Interviewer: The target is a PD-(D/E)XK nuclease superfamily protein from Methanomicrobiales: MEVFPLFIERNIIPKTHSNSFTIILSGDLDALMDWFIYAKPGQELQLMLQSLVLHLESMYDLAKLPEAVFHAFVSGLLANLRVVYDIRSNADSGFERADILMIPGTSRCPVGYVIEFKSISAGEDMEIISLDAISRIVDKQYDAHVVDAFSATKQVRYLAIVLQGKKVVVREQTK

The starting design is a 73-residue minibinder: GEEEAKRVFEQYAAAAILIQFAINGTKFQIRWSDDEEEKRRLRERLRDLEEQVDRLNAAYDRYEEARRAAERQ

The two are predicted to dock like this:
């Protein structure tokens, strides 16, 4: 966890050799896998994803995360999560929006997740879109296919994850 | 030029993510499995993936070195 903030806090984001890039990617995935599996606090996810996006964009002085890079990241993350979860996803080509159900496959990982991933342009309003996204994803708790999918699941977390340029916002509905 | 370099990095980054995440997934599957023949097969896959990422990284490093050399001329 702290490894990502340490790199950022040192204010050294080098244009790194390719070996450093893949080492950072490995640590990023491990941290994200742990977050889901151990059902960690919601604030930590936004910090992890924000740190990851800044790392990826700083590698070549990018203004925003390219669609192909973001799509590869989400696809790879989902492939790893399928070891533990039954993953149902409707990701589009180009990955502007994806709805993801993460259904527990073992009692050792009992928390389920319903996620909307969205990438938006610089001209769009992050606040409005992220609030709309969390409202939509929470309402899915009443959809028949979601109710059926999580019928044996004690706790389900609802997440909206929105990327705009370098900025990541994660919203989770809590009271 | 500069636009080509960005495109090449984007292609490299996407490939690196997929291969590295396949490495992480294979390592996790080895730890998850209780079948020694499956573990042996997965370890062979892991070595192949590690070789692939090394080749990708080396190719990108060669591209960057050549690009910098051309810019000095």
């Amino acid at each position: 966890m702290e490894v990502f903030p340490l790199f950022i806090e040192r204010n050294i984001i080098p244009k790194t050799h390719s070996n450093s890039f893949t080492i950072i990617l490995s640590g990023d995935l491990d941290a994200l896998m742990d977050w889901f599996i151990y059902a960690k606090p919601g604030q930590e996810l936004q910090l992890m994803l924000q740190s990851l996006v800044l790392h990826l964009e700083s590698m070549y002085d990018l203004a925003k995360l390219p669609e192909a890079v973001f799509h590869a990241f989400v696809s790879g993350l989902l492939a790893n999560l399928r070891v533990v979860y039954d993953i149902r996803s409707n990701a589009d080509s180009g990955f502007e929006r994806a709805d993801i159900l993460m259904i527990p496959g073992t009692s050792r990982c009992p928390v389920g997740y319903v996620i909307e991933f969205k990438s938006i342009s610089a001209g769009e309003d992050m606040e409005i879109i992220s609030l709309d996204a969390i409202s939509r994803i929470v309402d899915k708790q009443y959809d028949a296919h979601v109710v059926d999918a999580f019928s044996a699941t004690k706790q389900v977390r609802y997440l909206a994850i929105v990327l705009q340029g370098k900025k990541v916002v994660v919203r989770e509905q809590t009271k | 030029g500069e636009e080509e370099a960005k495109r090449v990095f984007e292609q490299y980054a996407a490939a690196a993510i997929l291969i590295q995440f396949a490495i992480n997934g294979t390592k996790f599957q080895i730890r998850w499995s209780d079948d020694e023949e499956e573990k042996r097969r997965l370890r062979e896959r892991l070595r192949d993936l590690e070789e692939q990422v090394d080749r990708l990284n080396a190719a990108y490093d060669r591209y960057e070195e050549a690009r910098r050399a051309a810019e000095r001329q």

Where do they meet?

Designer: The binder's first helix lies along a largely helical target surface that includes Phe21, Leu25, Leu29 and Phe73, while its second helix reaches target Ser18. All structures and outcomes here are computed, with no measurement behind them. Each step is compared with the reference, the best design so far.

Interviewer: Suppose A16V goes into the first helix. What happens to binding?

Designer: It probably weakens. Valine meets target Phe21 as alanine does, but the binder shifts and its Tyr12 loses a hydrogen bond to the backbone of target Ser18. Valine's branching may suit the helix poorly.

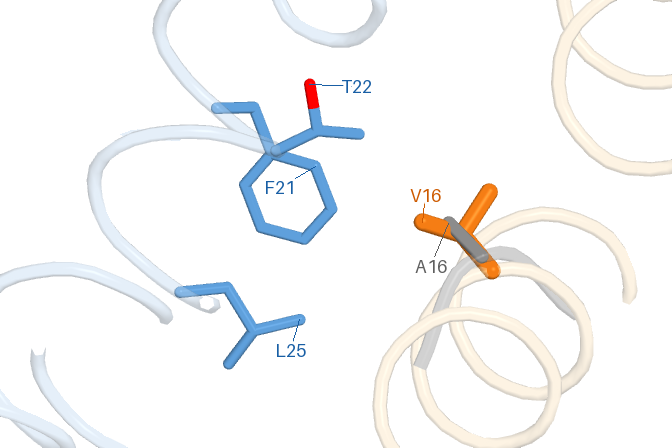
A16V near target Phe21, Thr22 and Leu25, with the old side chain gray, the new one orange and target residues blue. Throughout, dashed lines are the polar contacts of just the one model drawn; a bond that most other predictions lack is treated as absent in the text.

Interviewer: Would Y12A disrupt binding?

Designer: No, predicted binding looks undisturbed, and the reference stays. Tyrosine's contacts with target Ser18 and Phe21 give way to alanine's with target Phe7. New contacts elsewhere may compensate.

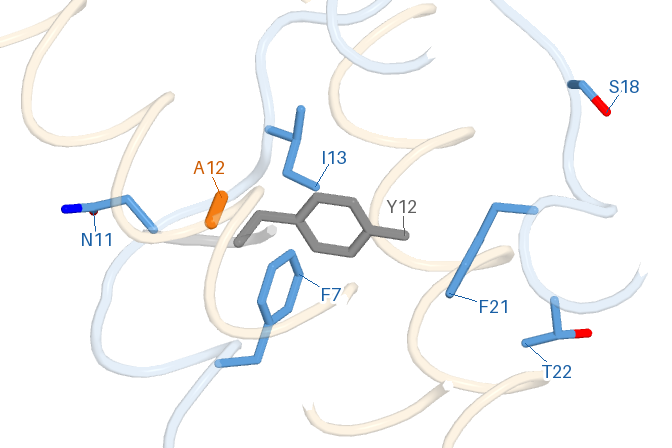
Y12A near target Phe7, Ser18 and Phe21.

Interviewer: What is your verdict on Q20N?

Designer: Unfavourable; predicted binding goes down. The shorter amide hydrogen-bonds to target Thr22 and trades target Ser26 for Leu25. The binder moves, however, and its Asp61 loses a hydrogen bond to target Ser18, perhaps outweighing the gain.

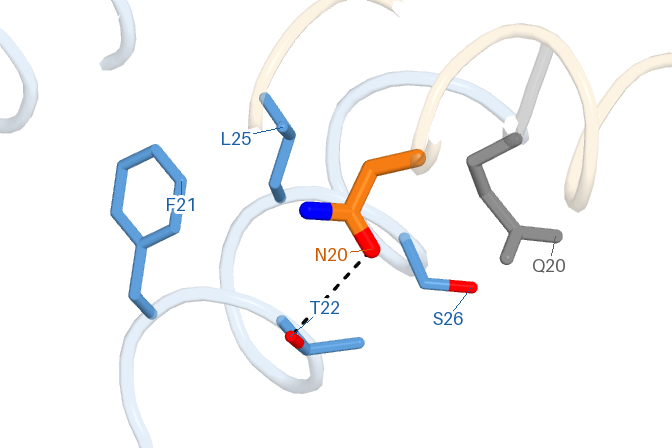
Q20N near target Thr22, Leu25 and Ser26.

Interviewer: Are I17Y, F21R and N24D together likely to make the binder stickier?

Designer: No, likely far less sticky, with no reliable placement. The original residues cover target Leu25, Leu29 and Phe73, and binder Asn24 hydrogen-bonds to target Asp30. Burying arginine or pairing like charges could hurt, but the effects cannot be separated.

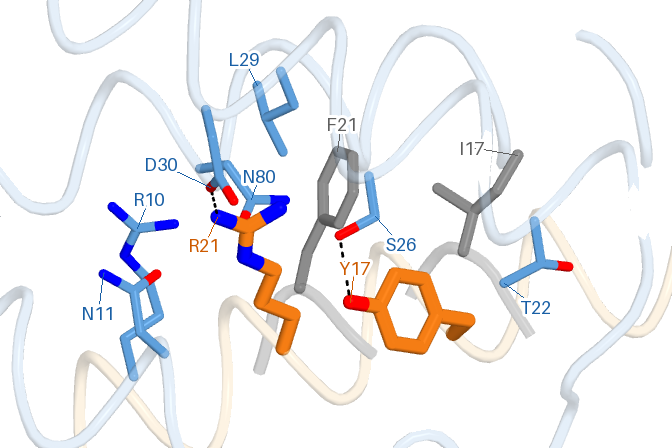
F21R and I17Y with target Ser26, Leu29, Asp30 and Asn80.

Interviewer: In the model, does A16P tighten or loosen the complex?

Designer: It loosens the modelled complex. Proline gives up alanine's contact with target Phe21 and only grazes target Tyr60. Lacking a backbone amide hydrogen, it may distort the helix.

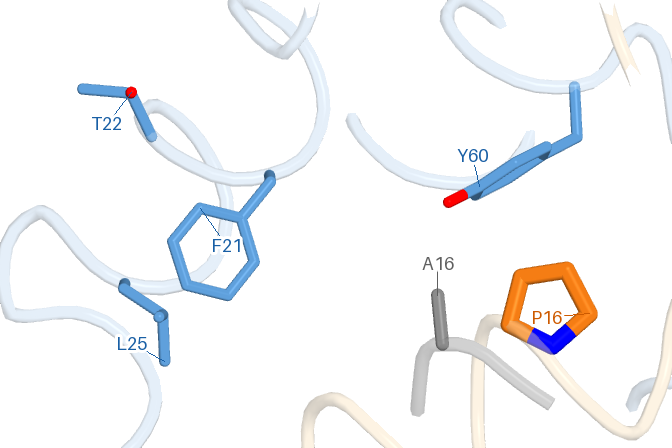
A16P near target Phe21 and Tyr60.

Interviewer: Suppose F9Y, E10N and G25F come in together?

Designer: Binding probably weakens greatly, and the binder's position becomes uncertain. In the reference, Phe9 rests on target Met59, Tyr60 and Leu62, Glu10 meets target Pro66, and the Gly25 backbone hydrogen-bonds to target Asn80. Crowding is one possible cause.

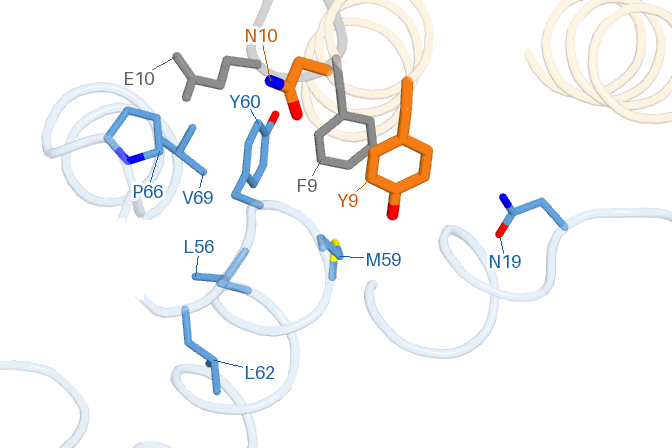
F9Y and E10N with target Met59, Tyr60, Leu62 and Pro66.

Interviewer: Would A16R, Q20F and Y60F in the binder disrupt binding?

Designer: Yes, predicted binding suffers. Arg16 retains target Phe21, Phe20 leaves target Thr22 and Ser26 for Leu25 and Leu52, and Phe60 reaches target Ile13, Pro14 and Lys15. The accompanying shift pulls binder Ile17 off target Leu25, so the new packing may come at a price.

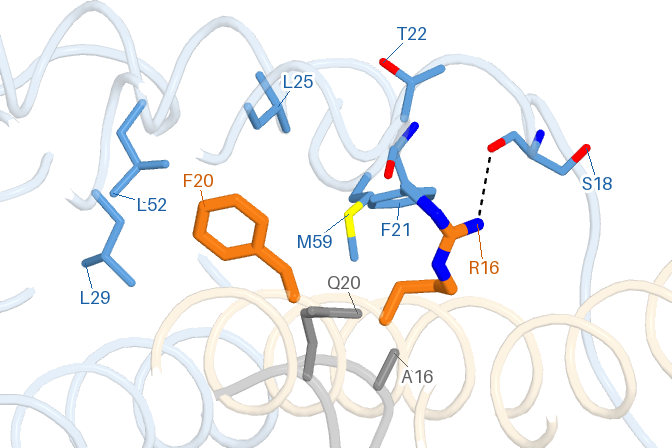
Q20F and A16R near target Phe21, Leu25 and Leu52.

Interviewer: How do you judge A14L?

Designer: Unfavourable; computed binding falls. Leucine settles against target Ala68 and Val69, which alanine only brushes, but binder Leu18 loses target Ala72. The extra bulk may displace the helix.

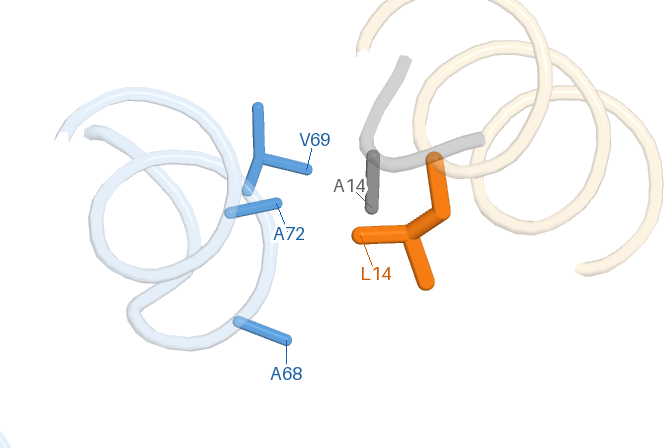
A14L near target Ala68, Val69 and Ala72.

Interviewer: Is Y12Q likely to make it stickier?

Designer: No, likely unchanged, so the reference stands. Glutamine loses the hydrogen bond to target Ser18 and merely skims target Phe7 and Pro14. As with alanine, the result suggests this tyrosine is dispensable.

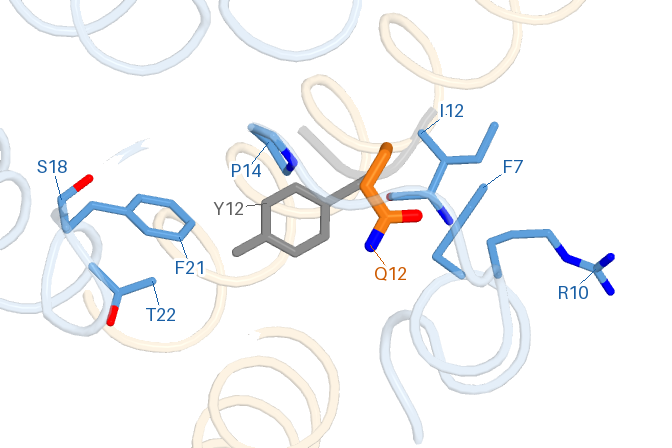
Y12Q near target Phe7, Pro14 and Ser18.

Interviewer: Does F9Y alone tighten or loosen the complex?

Designer: It loosens the modelled complex, leaving no dependable arrangement. Tyrosine adds only a hydroxyl, which may be hard to accommodate where phenylalanine lies against target Met59, Tyr60 and Leu62.

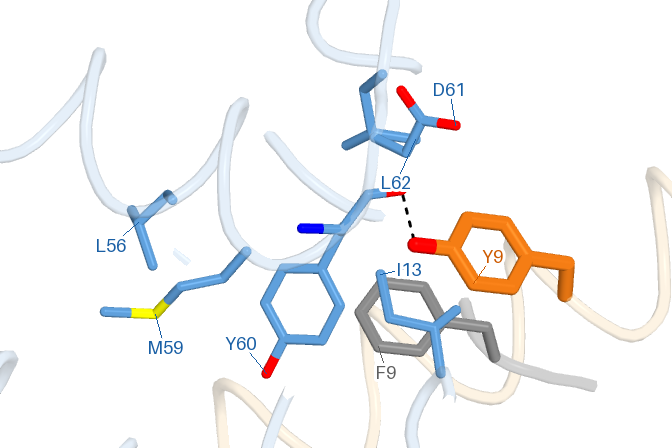
F9Y with target Met59, Tyr60 and Leu62.

Interviewer: Suppose the binder takes Q20V, N57S and D61Y?

Designer: Binding probably drops sharply, and no clear docking emerges. Binder Gln20 originally meets target Thr22 and Ser26, while the second helix's Asn57 and Asp61 hydrogen-bond to target Ser18. Disturbing this polar patch may be costly, though no single mutation can be blamed.

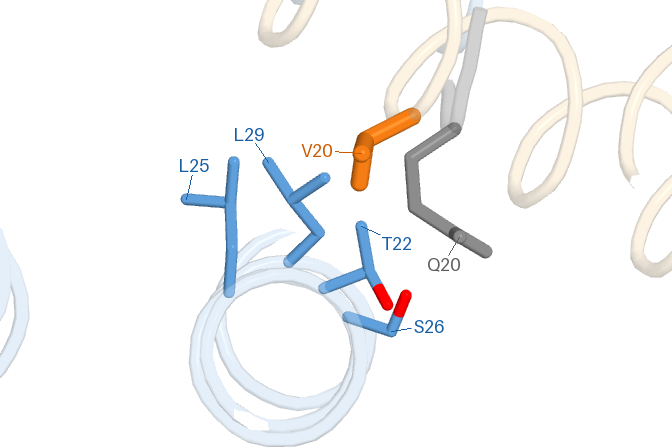
Q20V with target Thr22, Leu25 and Ser26.

Interviewer: Would the binder mutation F21L disrupt binding?

Designer: Yes, binding is predicted to weaken. Leucine keeps target Leu29, Phe73 and Gly76 but loses Leu25 and Leu77, apparently filling this hydrophobic patch less completely than the ring.

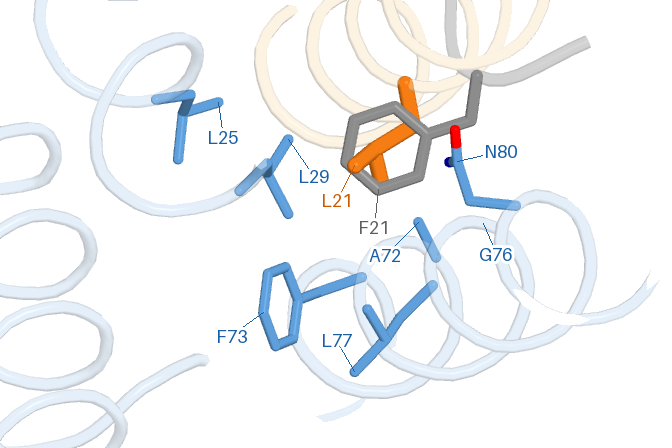
F21L near target Leu25, Leu29, Phe73 and Leu77.

Interviewer: What verdict does R31H get?

Designer: Favourable; predicted binding goes up, and this becomes the reference. Neither residue holds a steady target contact from this spot late in the first helix, so the benefit may be indirect. Binder Ala14, Phe28 and Trp32 gain packing against target Ala68, Met33 and Val83, respectively.

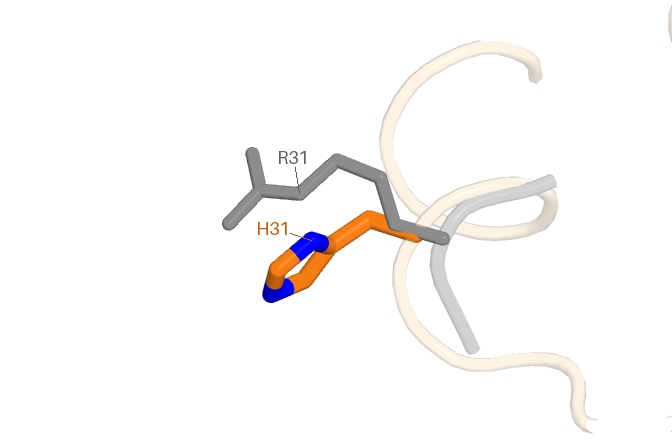
R31H, with no target residue close enough to be drawn.

Interviewer: Are E10G, I17S and Y60L likely to make that binder stickier?

Designer: No, likely much less sticky, without a trustworthy placement. In the reference, Glu10 meets target Pro66, Ile17 covers target Leu25, Ala72 and Phe73, and binder Tyr60 hardly participates. Serine may sacrifice hydrophobic packing, and glycine may destabilize the helix.

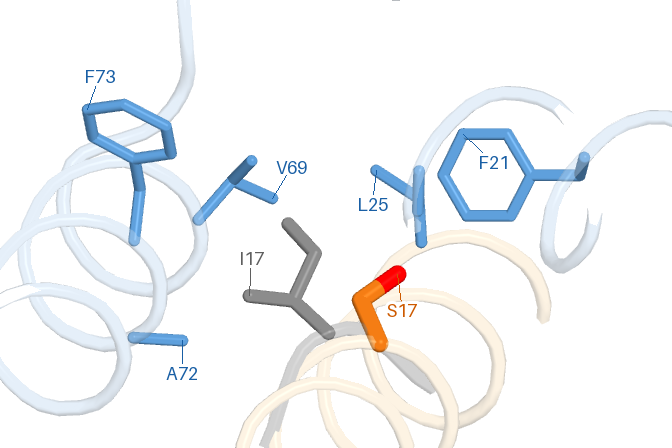
I17S laid onto the earlier design's pose, near target Leu25, Ala72 and Phe73.

Interviewer: Do A16L, E65D and R67H tighten or loosen the complex?

Designer: They loosen the modelled complex considerably. Leu16 adds target Leu25 to its contact with target Phe21, while binder Phe21 loses that same leucine and binder Asn24 loses a hydrogen bond to target Ser26. The second-helix positions have little or no target contact before or after, so the contacts hardly explain so large a drop.

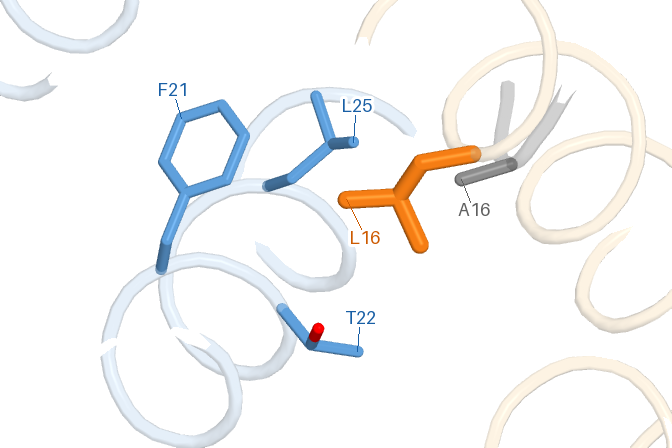
A16L near target Phe21, Thr22 and Leu25.

Interviewer: Suppose A16L, F21L and N24F are combined?

Designer: Binding likely improves, and all three join His31 in the new reference. Phe24 replaces asparagine's hydrogen bonds to target Ser26 and Asp30 with packing across target Leu29, Leu32, Met33, Leu77 and Leu81. The binder shifts, with Leu16 against target Phe21 and Thr22, and Leu21 against target Leu29, Phe73, Gly76 and Leu77. The new ring may complement the smaller Leu21, but no step isolates its effect.

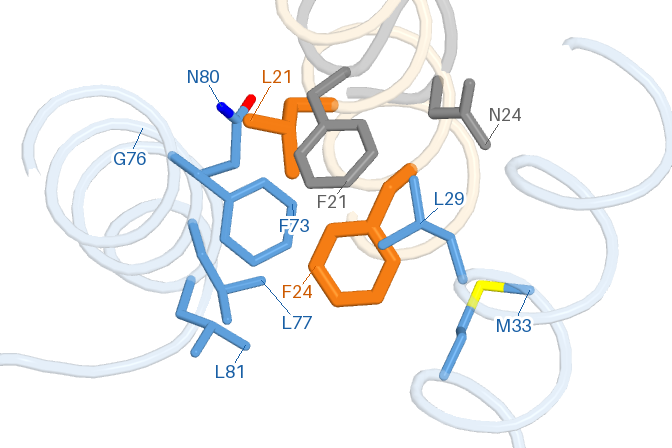
F21L and N24F near target Leu29, Met33, Leu77 and Leu81.

Interviewer: Would F24Q, W32M and D61V disrupt binding?

Designer: Yes, severely in the prediction, which finds no convincing fit. They remove Phe24's hydrophobic ring, Trp32's broad surface against target Val84 and the Arg108 to Pro110 loop, and Asp61's hydrogen bond to target Ser18. Any of these losses could matter.

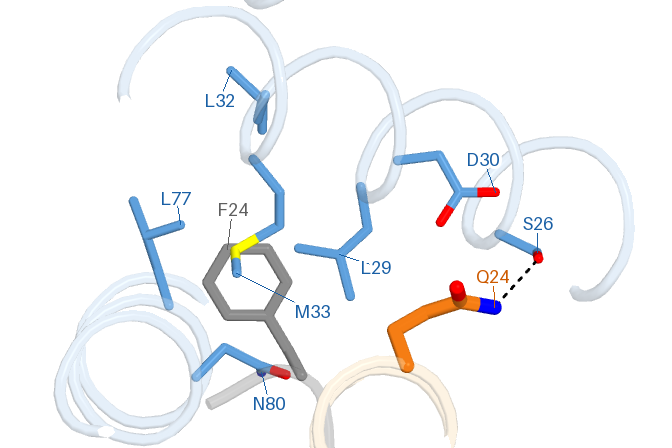
F24Q with target Leu29, Leu32, Met33 and Leu77.

Interviewer: And your verdict on G25A?

Designer: Strongly unfavourable; predicted binding plunges, and the placement becomes unreliable. Binder Gly25 only brushes target Asn80 and Val83, but the helices may pass too closely to admit even a methyl group.

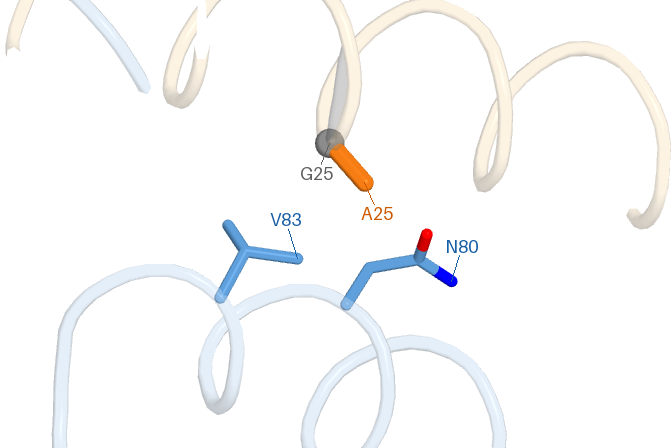
G25A laid onto the earlier design's pose, near target Asn80 and Val83.

Interviewer: Which design comes out best overall?

Designer: The one carrying A16L, F21L, N24F and R31H, which has a confidently modelled interface and is predicted to bind far better than the start: GEEEAKRVFEQYAAALILIQLAIFGTKFQIHWSDDEEEKRRLRERLRDLEEQVDRLNAAYDRYEEARRAAERQ

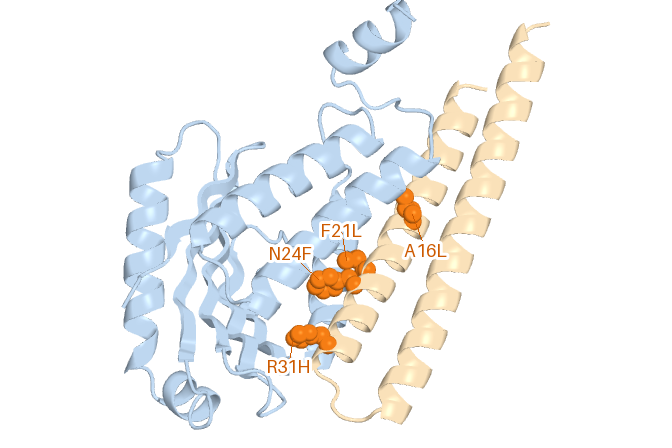
The final complex, with the target pale blue, the binder pale orange and side chains that differ from the start as orange spheres.

Interviewer: So what does this target want from a binder?

Designer: The predictions favor a long hydrophobic helix face. Binder Phe9 and Leu16 cover target Phe21, while Ile17, Leu21 and Phe24 fill the patch around target Leu25, Leu29, Phe73 and Leu77. Further along, the binder's aromatic Phe28 meets target Met33, Phe36 and Tyr85, His31 now touches target Ile37, and Trp32 reaches the target's Arg108 loop.

Polar partners suit the edges: binder Lys27 forms a salt bridge with target Asp30, and binder Asn57 and Asp61 hydrogen-bond to target Thr22 and Ser18, respectively. Binder position 12 appears tolerant, at least in the starting design.

The predictions also favor keeping binder Gly25, Ala14 and Gln20, and avoiding tyrosine at 9 and valine or proline at 16. Polar or charged replacements in the hydrophobic centre look risky, though that evidence comes from combined mutations. Leucines at 16 and 21 appear in an improved design only alongside Phe24, so those positions are best considered together.